The target was peptidyl-tRNA hydrolase from Staphylothermus marinus, possibly a single domain of it: MLRNTEYKQVIIVRTDIKMSKGKLAVQVAHAAVSAAFEAYKKKREWFLEWWATGQKKIVVKGGSERDLLKYAEMAKKKDLPVAIIRDAGLTELPPNTLTAVGIGPGPSRKIDEITGDLKLL

The starting antibody Fv, numbered sequentially along each chain, was: VH: EVQLVQSGAEVKKPGSSVKVSCKASGYTSTLTIMHWVRQAPGQGLEWIGEILVVVSYTKYNQKFKDRATLTVDKSTSTAYMELSSLRSEDTAVYYCARQDLLSTVLTLDVWGQGTLVTVSS VL: DIQMTQSPSSVSASVGDRVTITCKASQSVSNLLAWYQQKPGKSPKLLIYKGNNLYSGVPSRFSDSGSGTDFTLTISSLQPEDFATYFCQQYVSVPFTFGGGTKVEIK

Structure prediction before any mutation:
Amino acid sequence: MLRNTEYKQVIIVRTDIKMSKGKLAVQVAHAAVSAAFEAYKKKREWFLEWWATGQKKIVVKGGSERDLLKYAEMAKKKDLPVAIIRDAGLTELPPNTLTAVGIGPGPSRKIDEITGDLKLL
Amino acid sequence: EVQLVQSGAEVKKPGSSVKVSCKASGYTSTLTIMHWVRQAPGQGLEWIGEILVVVSYTKYNQKFKDRATLTVDKSTSTAYMELSSLRSEDTAVYYCARQDLLSTVLTLDVWGQGTLVTVSS
Amino acid sequence: DIQMTQSPSSVSASVGDRVTITCKASQSVSNLLAWYQQKPGKSPKLLIYKGNNLYSGVPSRFSDSGSGTDFTLTISSLQPEDFATYFCQQYVSVPFTFGGGTKVEIK
Repeated sequence: MLRNTEYKQVIIVRTDIKMSKGKLAVQVAHAAVSAAFEAYKKKREWFLEWWATGQKKIVVKGGSERDLLKYAEMAKKKDLPVAIIRDAGLTELPPNTLTAVGIGPGPSRKIDEITGDLKLL
Repeated sequence: EVQLVQSGAEVKKPGSSVKVSCKASGYTSTLTIMHWVRQAPGQGLEWIGEILVVVSYTKYNQKFKDRATLTVDKSTSTAYMELSSLRSEDTAVYYCARQDLLSTVLTLDVWGQGTLVTVSS
Repeated sequence: DIQMTQSPSSVSASVGDRVTITCKASQSVSNLLAWYQQKPGKSPKLLIYKGNNLYSGVPSRFSDSGSGTDFTLTISSLQPEDFATYFCQQYVSVPFTFGGGTKVEIK
């Protein structure tokens, strides 16, 4: 039987807008770093365990701005680390466009209650 | 091999400030949290605060929040702890200690030699 | 803040004795607990971290047992160089907090 607690981070990306591969990669990176920093500040045990076990990350399709904000709110209510990423200065997107939400690091089972049905990117 | 070398002993008057330096040699990583811990004569260890080097983000023990300032100079690999409004009870050996996020140890594995600060009139 | 209560405050023992030192946390620290050795006039030296992991260069006579709130450092066969003060420390959350220390004296 495997260990009970696995830690991961899930990045939910906006899918109703077009982003180049490079832009999308950078937005995922912003979400990962920002959410990890929230964990360092508020959930140090989860951050350290995730860090020591390989920093598992999963990127999933999220849909619209409204959908991503819903997942962020659900994560906040579960006391999970959350980062909402808004990009500024893109010529192909309006300023302050929401592009990604990072959730965790945190217990995989807890995050799955929010994102378990979302498709991998 | 990483070593932390601290500045020399200091004698200070009440009401003044002290700034202790801690220089890392060997190698340095900005994925390091530098901690400051003090030990009054014959007493236990008391955590003062930490600084996450990469972004200079600080957390302080509430006891020291209004008097302690932690900084880092990345170009010289030197961390600083400044303590203001000194009192006689601040007489202690002040240690810097490293928490390396690139290590599996992930606690205070390398300590400076300590800096004695004596506060007397 | 997580209080770390360490006992005994001192112990007197002979070379070869088994010495145990206990550390109790006021709330769970999971397994994010470390033990340090400090000799007079020297900085603390890491012995054990994250449960029962020996730091590099630490002799196998040192071990830790426990998790959550109750931890025990064991020195299975005390040596003359083990005369020192020992501290537990939690690193699950800031402020980092240390036990009050246990002075081990060798007869």

All structures and outcomes below reflect computed predictions of the interface, and none was measured in a laboratory.

The first variant combined heavy K59→W + light S30→Y + light L32→S, and the modelled interface deteriorated. Heavy K59 had rested against target Y40 and K41 and hydrogen-bonded to their backbone, despite a like charge nearby on target R44. The light residues had only grazed target E45, L48 and E49. No reliable pose emerged, so the cause was unresolved, and the starting design remained the baseline.

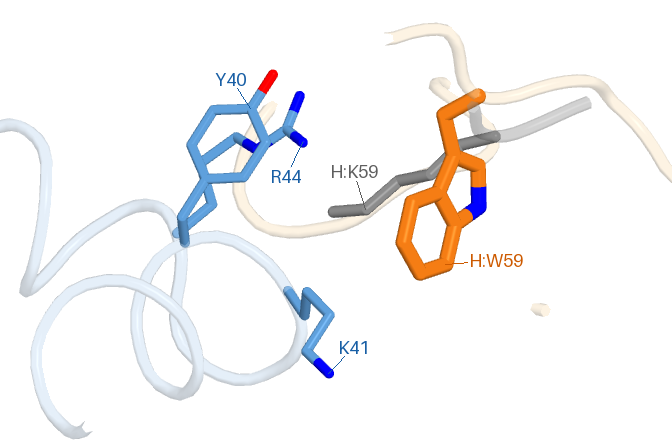
Heavy K59→W beside target Y40, K41 and R44, with the old side chain gray, the new one orange and the target blue. Only one of the repeated predictions is pictured each time, with dashes for its possible hydrogen bonds; a bond that most other predictions lack is treated as absent in the text.

Heavy L31→F + heavy Q99→M also worsened the modelled interface and was dropped. Heavy L31 had packed against target W51, and heavy Q99 had hydrogen-bonded to target R44. Methionine is a poor replacement for an amide as a hydrogen-bond partner, and phenylalanine needs more room than leucine, but the pose was too uncertain to support either explanation.

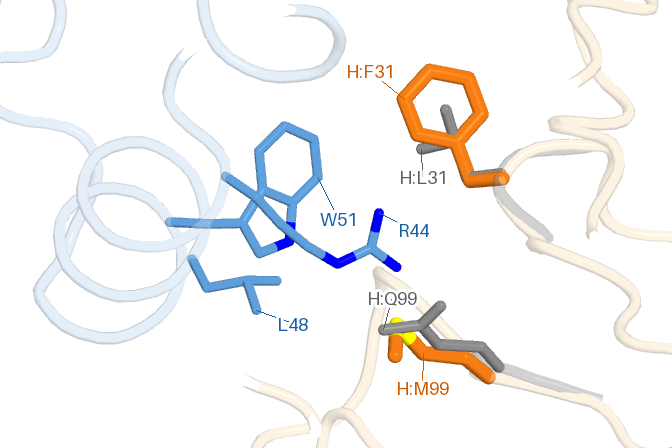
Heavy Q99→M and heavy L31→F with target R44, L48 and W51.

With heavy I33→V + heavy T104→P + light V92→A, the modelled interface improved greatly. Light A92 kept valine's packing against target E45 and added a backbone-to-backbone hydrogen bond with it, while light S30 also settled against E45. The smaller side chain may have let the backbones approach. Heavy V33 only brushed target Y40, where isoleucine had packed, and heavy position 104 had no steady contact before or after. Heavy L52, V55 and K59 lost packing against target Y40, F37 and K41, respectively. No substitution could be credited alone, and all three entered the baseline.

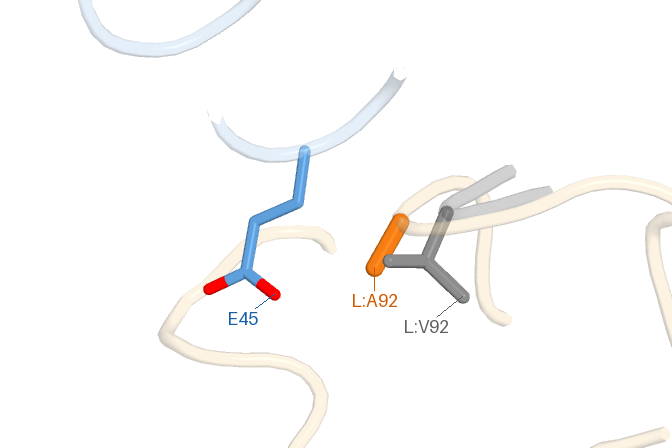
Light V92→A beside target E45.

Heavy M34→I + light N31→D improved the modelled interface further and became the baseline. Neither residue at heavy position 34 held a target contact. Light N31 had skimmed target E49, and aspartate placed a like charge near it, which would ordinarily be unfavorable. However, light K50 gained a salt bridge to E49, and heavy L106 gained packing against target A52. These indirect changes may have outweighed the repulsion.

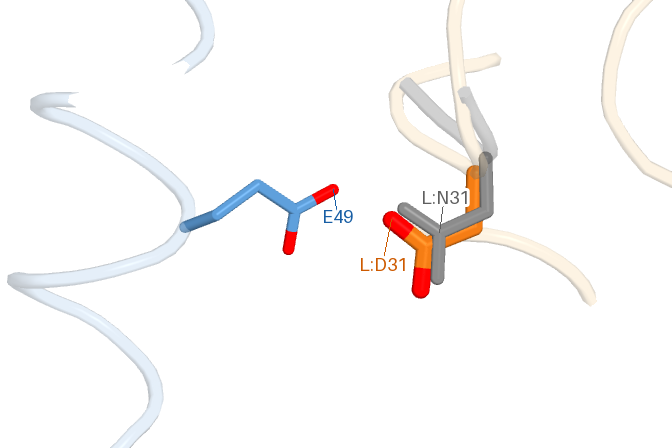
Light N31→D beside target E49.

After heavy V33→Q + heavy Y57→D + light A92→H, the modelled interface deteriorated sharply. Heavy Y57 had lain across target F37, Y40 and K41, a largely aromatic patch that a short, charged aspartate would be expected to cover poorly. Histidine may also have crowded the backbone contact between light A92 and target E45, while glutamine put a polar group near target Y40. Without a dependable pose these remained inferences, and the baseline was kept.

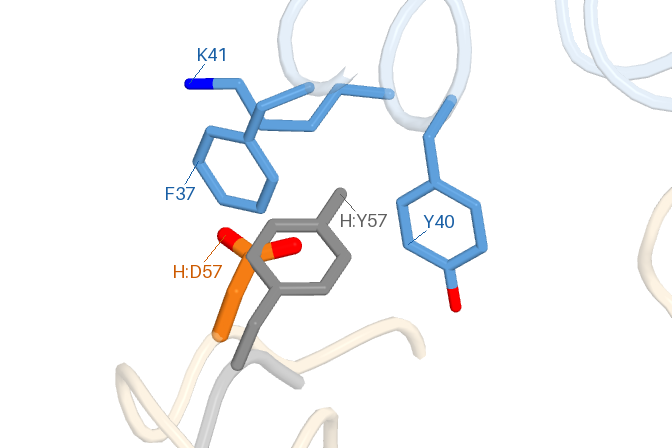
Heavy Y57→D with target F37, Y40 and K41.

Heavy Q99→T + light F96→L left the modelled interface essentially unchanged. Heavy Q99 by now only brushed target Y40 and L48, and threonine made no lasting contact. Light L96 packed against target R44, which phenylalanine had merely grazed in the baseline. Heavy L52 and V55 regained their packing, and heavy K59 bonded to the backbone of target Y40, but heavy L31 and L106 lost packing against target W51 and A52, respectively. Gains and losses apparently cancelled, and neither substitution was retained.

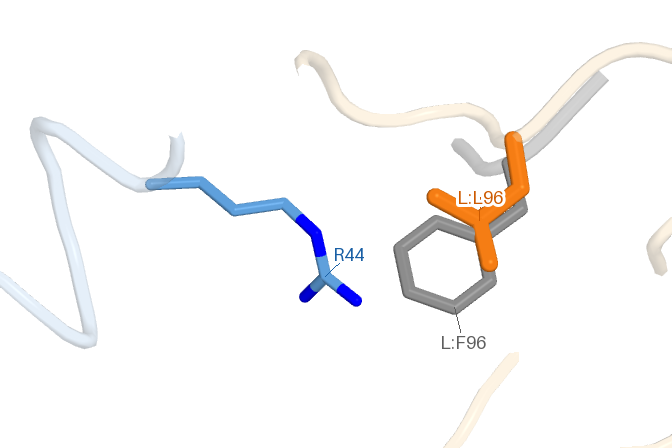
Light F96→L beside target R44.

The variant heavy V33→F + heavy E50→W + light V94→W produced a large deterioration of the modelled interface and was discarded. Heavy E50 had formed a hydrogen bond with target Y40 and a salt bridge with target R44, and the valines had lightly touched this same pair. Tryptophan removed the complementary charge, and the added aromatic bulk probably crowded the site, although the antibody could not be placed with confidence.

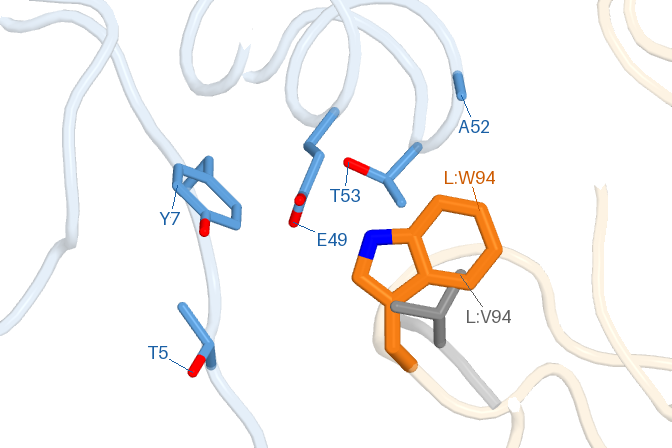
Light V94→W with target T5, Y7, E49, A52 and T53, the old binder overlaid on the new pose.

Heavy K59→S + light F96→L made no appreciable difference to the modelled interface. Heavy K59 had no steady target contact in the baseline, and serine made none either. This time light L96 lost phenylalanine's faint contact with target R44, while heavy L101 gained packing against target W51. Both substitutions seemed tolerated, but the baseline stood.

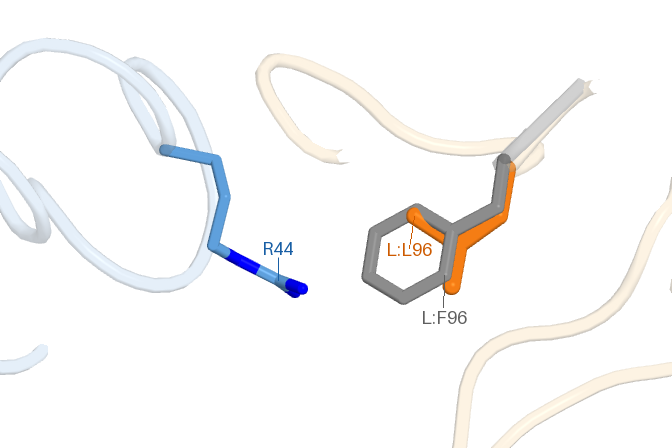
Light F96→L shown with target R44.

With heavy Y57→W + light F96→Y, the modelled interface became much worse. Heavy W57 still packed against target F37 but gave up tyrosine's packing against Y40 and K41, and heavy L31 lost its hold on target W51. Light Y96 gained a hydrogen bond to target R44. The larger ring at heavy position 57 thus covered less of its patch, and the new polar contact apparently did not compensate. The pair was not carried forward.

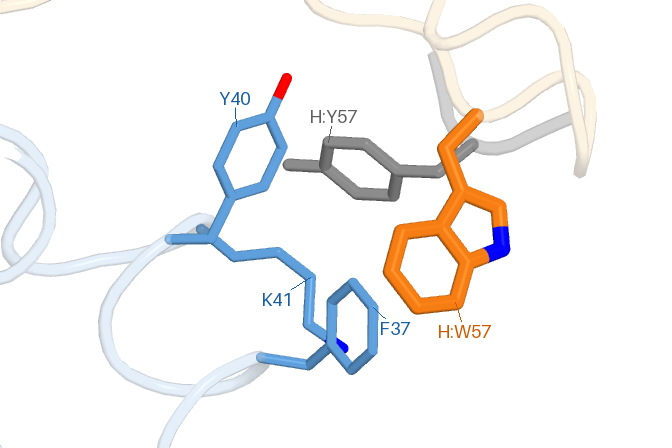
Heavy Y57→W with target F37, Y40 and K41.

Heavy V33→M + heavy L101→F + light L32→T likewise caused the modelled interface to deteriorate severely, leaving the baseline in place. Heavy L101 had packed against target Y40 and used its backbone to hydrogen-bond to target W51. Light L32 had come to lie against target E45, L48 and E49. Enlarging both heavy residues near Y40 may have caused crowding, and threonine offered less nonpolar surface than leucine, but there was no trustworthy pose to distinguish these effects.

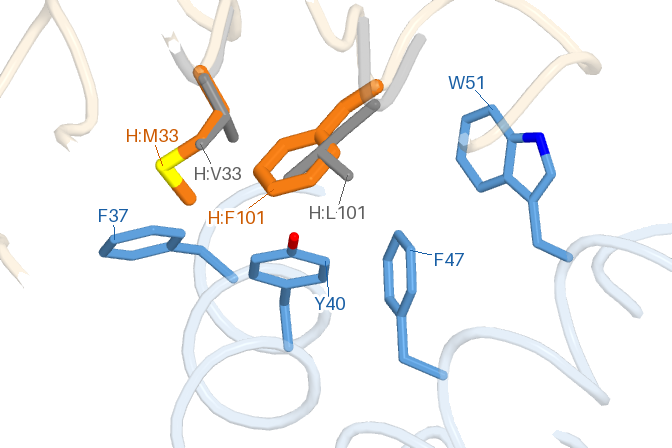
Heavy L101→F and heavy V33→M with target F37, Y40, F47 and W51, the old binder overlaid on the new pose.

Under light L32→Y + light A92→V, the modelled interface deteriorated markedly. Light Y32 packed against target L48 and E49 and hydrogen-bonded to both, and light S30 gained a hydrogen bond to target R3. Yet neither residue packed against target E45 any longer, and light V92 kept its E45 packing without the backbone hydrogen bond. Heavy L31 and L106 also lost packing against target W51 and A52, respectively. The result was consistent with alanine permitting a close approach to E45, though tyrosine may have contributed to the loss. The variant was set aside.

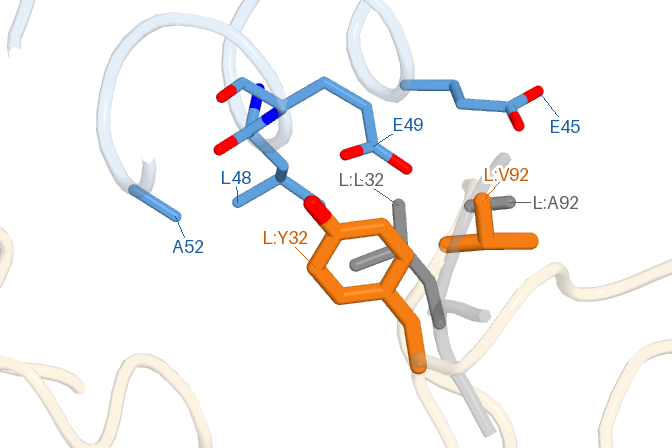
Light L32→Y and light A92→V with target E45, L48, E49 and A52.

Heavy E50→Y + heavy L106→N gave a far poorer modelled interface and was rejected. Tyrosine could not reproduce the salt bridge from heavy E50 to target R44, and polar asparagine replaced a leucine that had covered target W51 and A52. Either change could plausibly have disrupted the site, and the resulting pose was too uncertain to interpret.

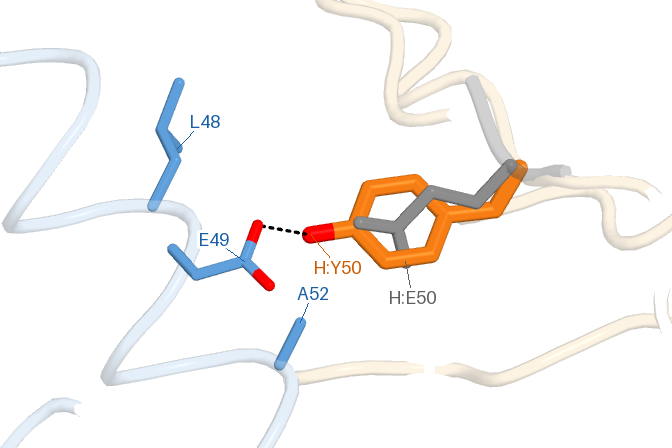
Heavy E50→Y with target L48, E49 and A52, the old binder overlaid on the new pose.

Following heavy T30→P + heavy K59→S, the modelled interface improved slightly, and both substitutions joined the baseline. Neither position touched the target steadily before or after, and heavy L106 lost its packing against target A52, so the contacts did not explain the gain. Proline may have stiffened the first heavy-chain loop, but it was not examined alone.

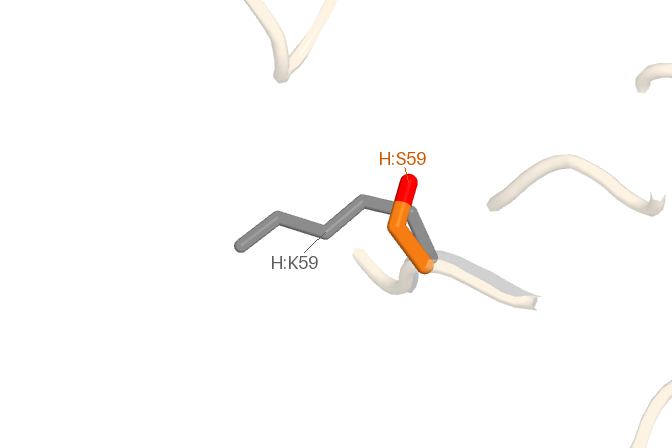
Heavy K59→S, with no target residue near enough to be drawn.

Heavy Y57→L + light V94→Q led to a steep deterioration of the modelled interface and was not adopted. Leucine removed the aromatic ring that had spanned target F37, Y40 and K41, while glutamine replaced a valine at the edge of target R44. No credible pose was obtained. Loss of the ring seemed the likelier cause, since every variant replacing heavy Y57 fared much worse, although each carried other substitutions.

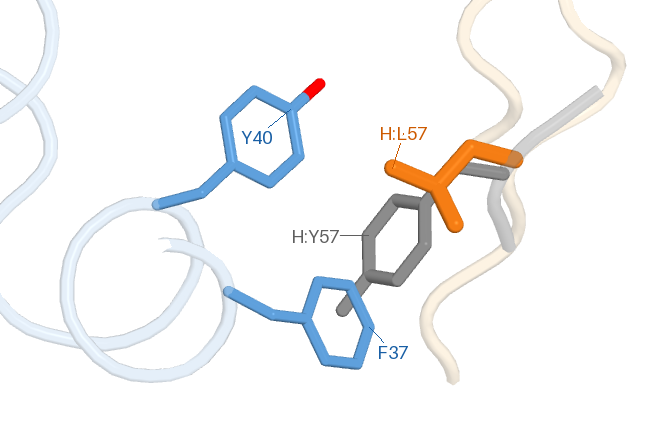
Heavy Y57→L with target F37 and Y40, the old binder overlaid on the new pose.

The best design carried heavy T30→P + I33→V + M34→I + K59→S + T104→P and light N31→D + V92→A. Its interface was confidently predicted and greatly improved over the start.

Its sequence was: VH: EVQLVQSGAEVKKPGSSVKVSCKASGYTSPLTVIHWVRQAPGQGLEWIGEILVVVSYTSYNQKFKDRATLTVDKSTSTAYMELSSLRSEDTAVYYCARQDLLSPVLTLDVWGQGTLVTVSS VL: DIQMTQSPSSVSASVGDRVTITCKASQSVSDLLAWYQQKPGKSPKLLIYKGNNLYSGVPSRFSDSGSGTDFTLTISSLQPEDFATYFCQQYASVPFTFGGGTKVEIK

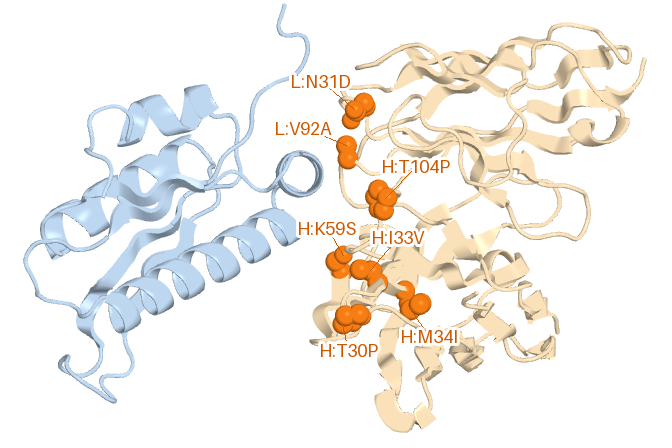
The whole final complex, with the target pale blue, the binder pale orange and side chains that differ from the start as orange spheres.

Overall, the predictions favored a binder that covered the target's helical surface from F37 to A52 with closely fitting side chains and complementary charges. On the heavy chain, this meant tyrosine at position 57 across target F37, Y40 and K41, glutamate at 50 for target Y40 and R44, and leucines at 31, 101 and 106 around target Y40 and W51. On the light chain, it meant a small residue at 92, where alanine accompanied a backbone hydrogen bond to target E45, and leucine at 32 against target E45, L48 and E49. Light S30 added contacts with E45 and E49, and light K50 supplied a positive partner for E49.

Serine at heavy position 59 and leucine at light position 96 appeared tolerated. The predictions disfavored variants that replaced heavy E50 or Y57, enlarged heavy V33 or light A92, or exchanged the contacting leucines for polar or aromatic residues, and extra hydrogen bonds did not rescue variants that lost packing at heavy position 57 or around target E45. Because substitutions were always made together, these preferences were better supported as a pattern than at any single position.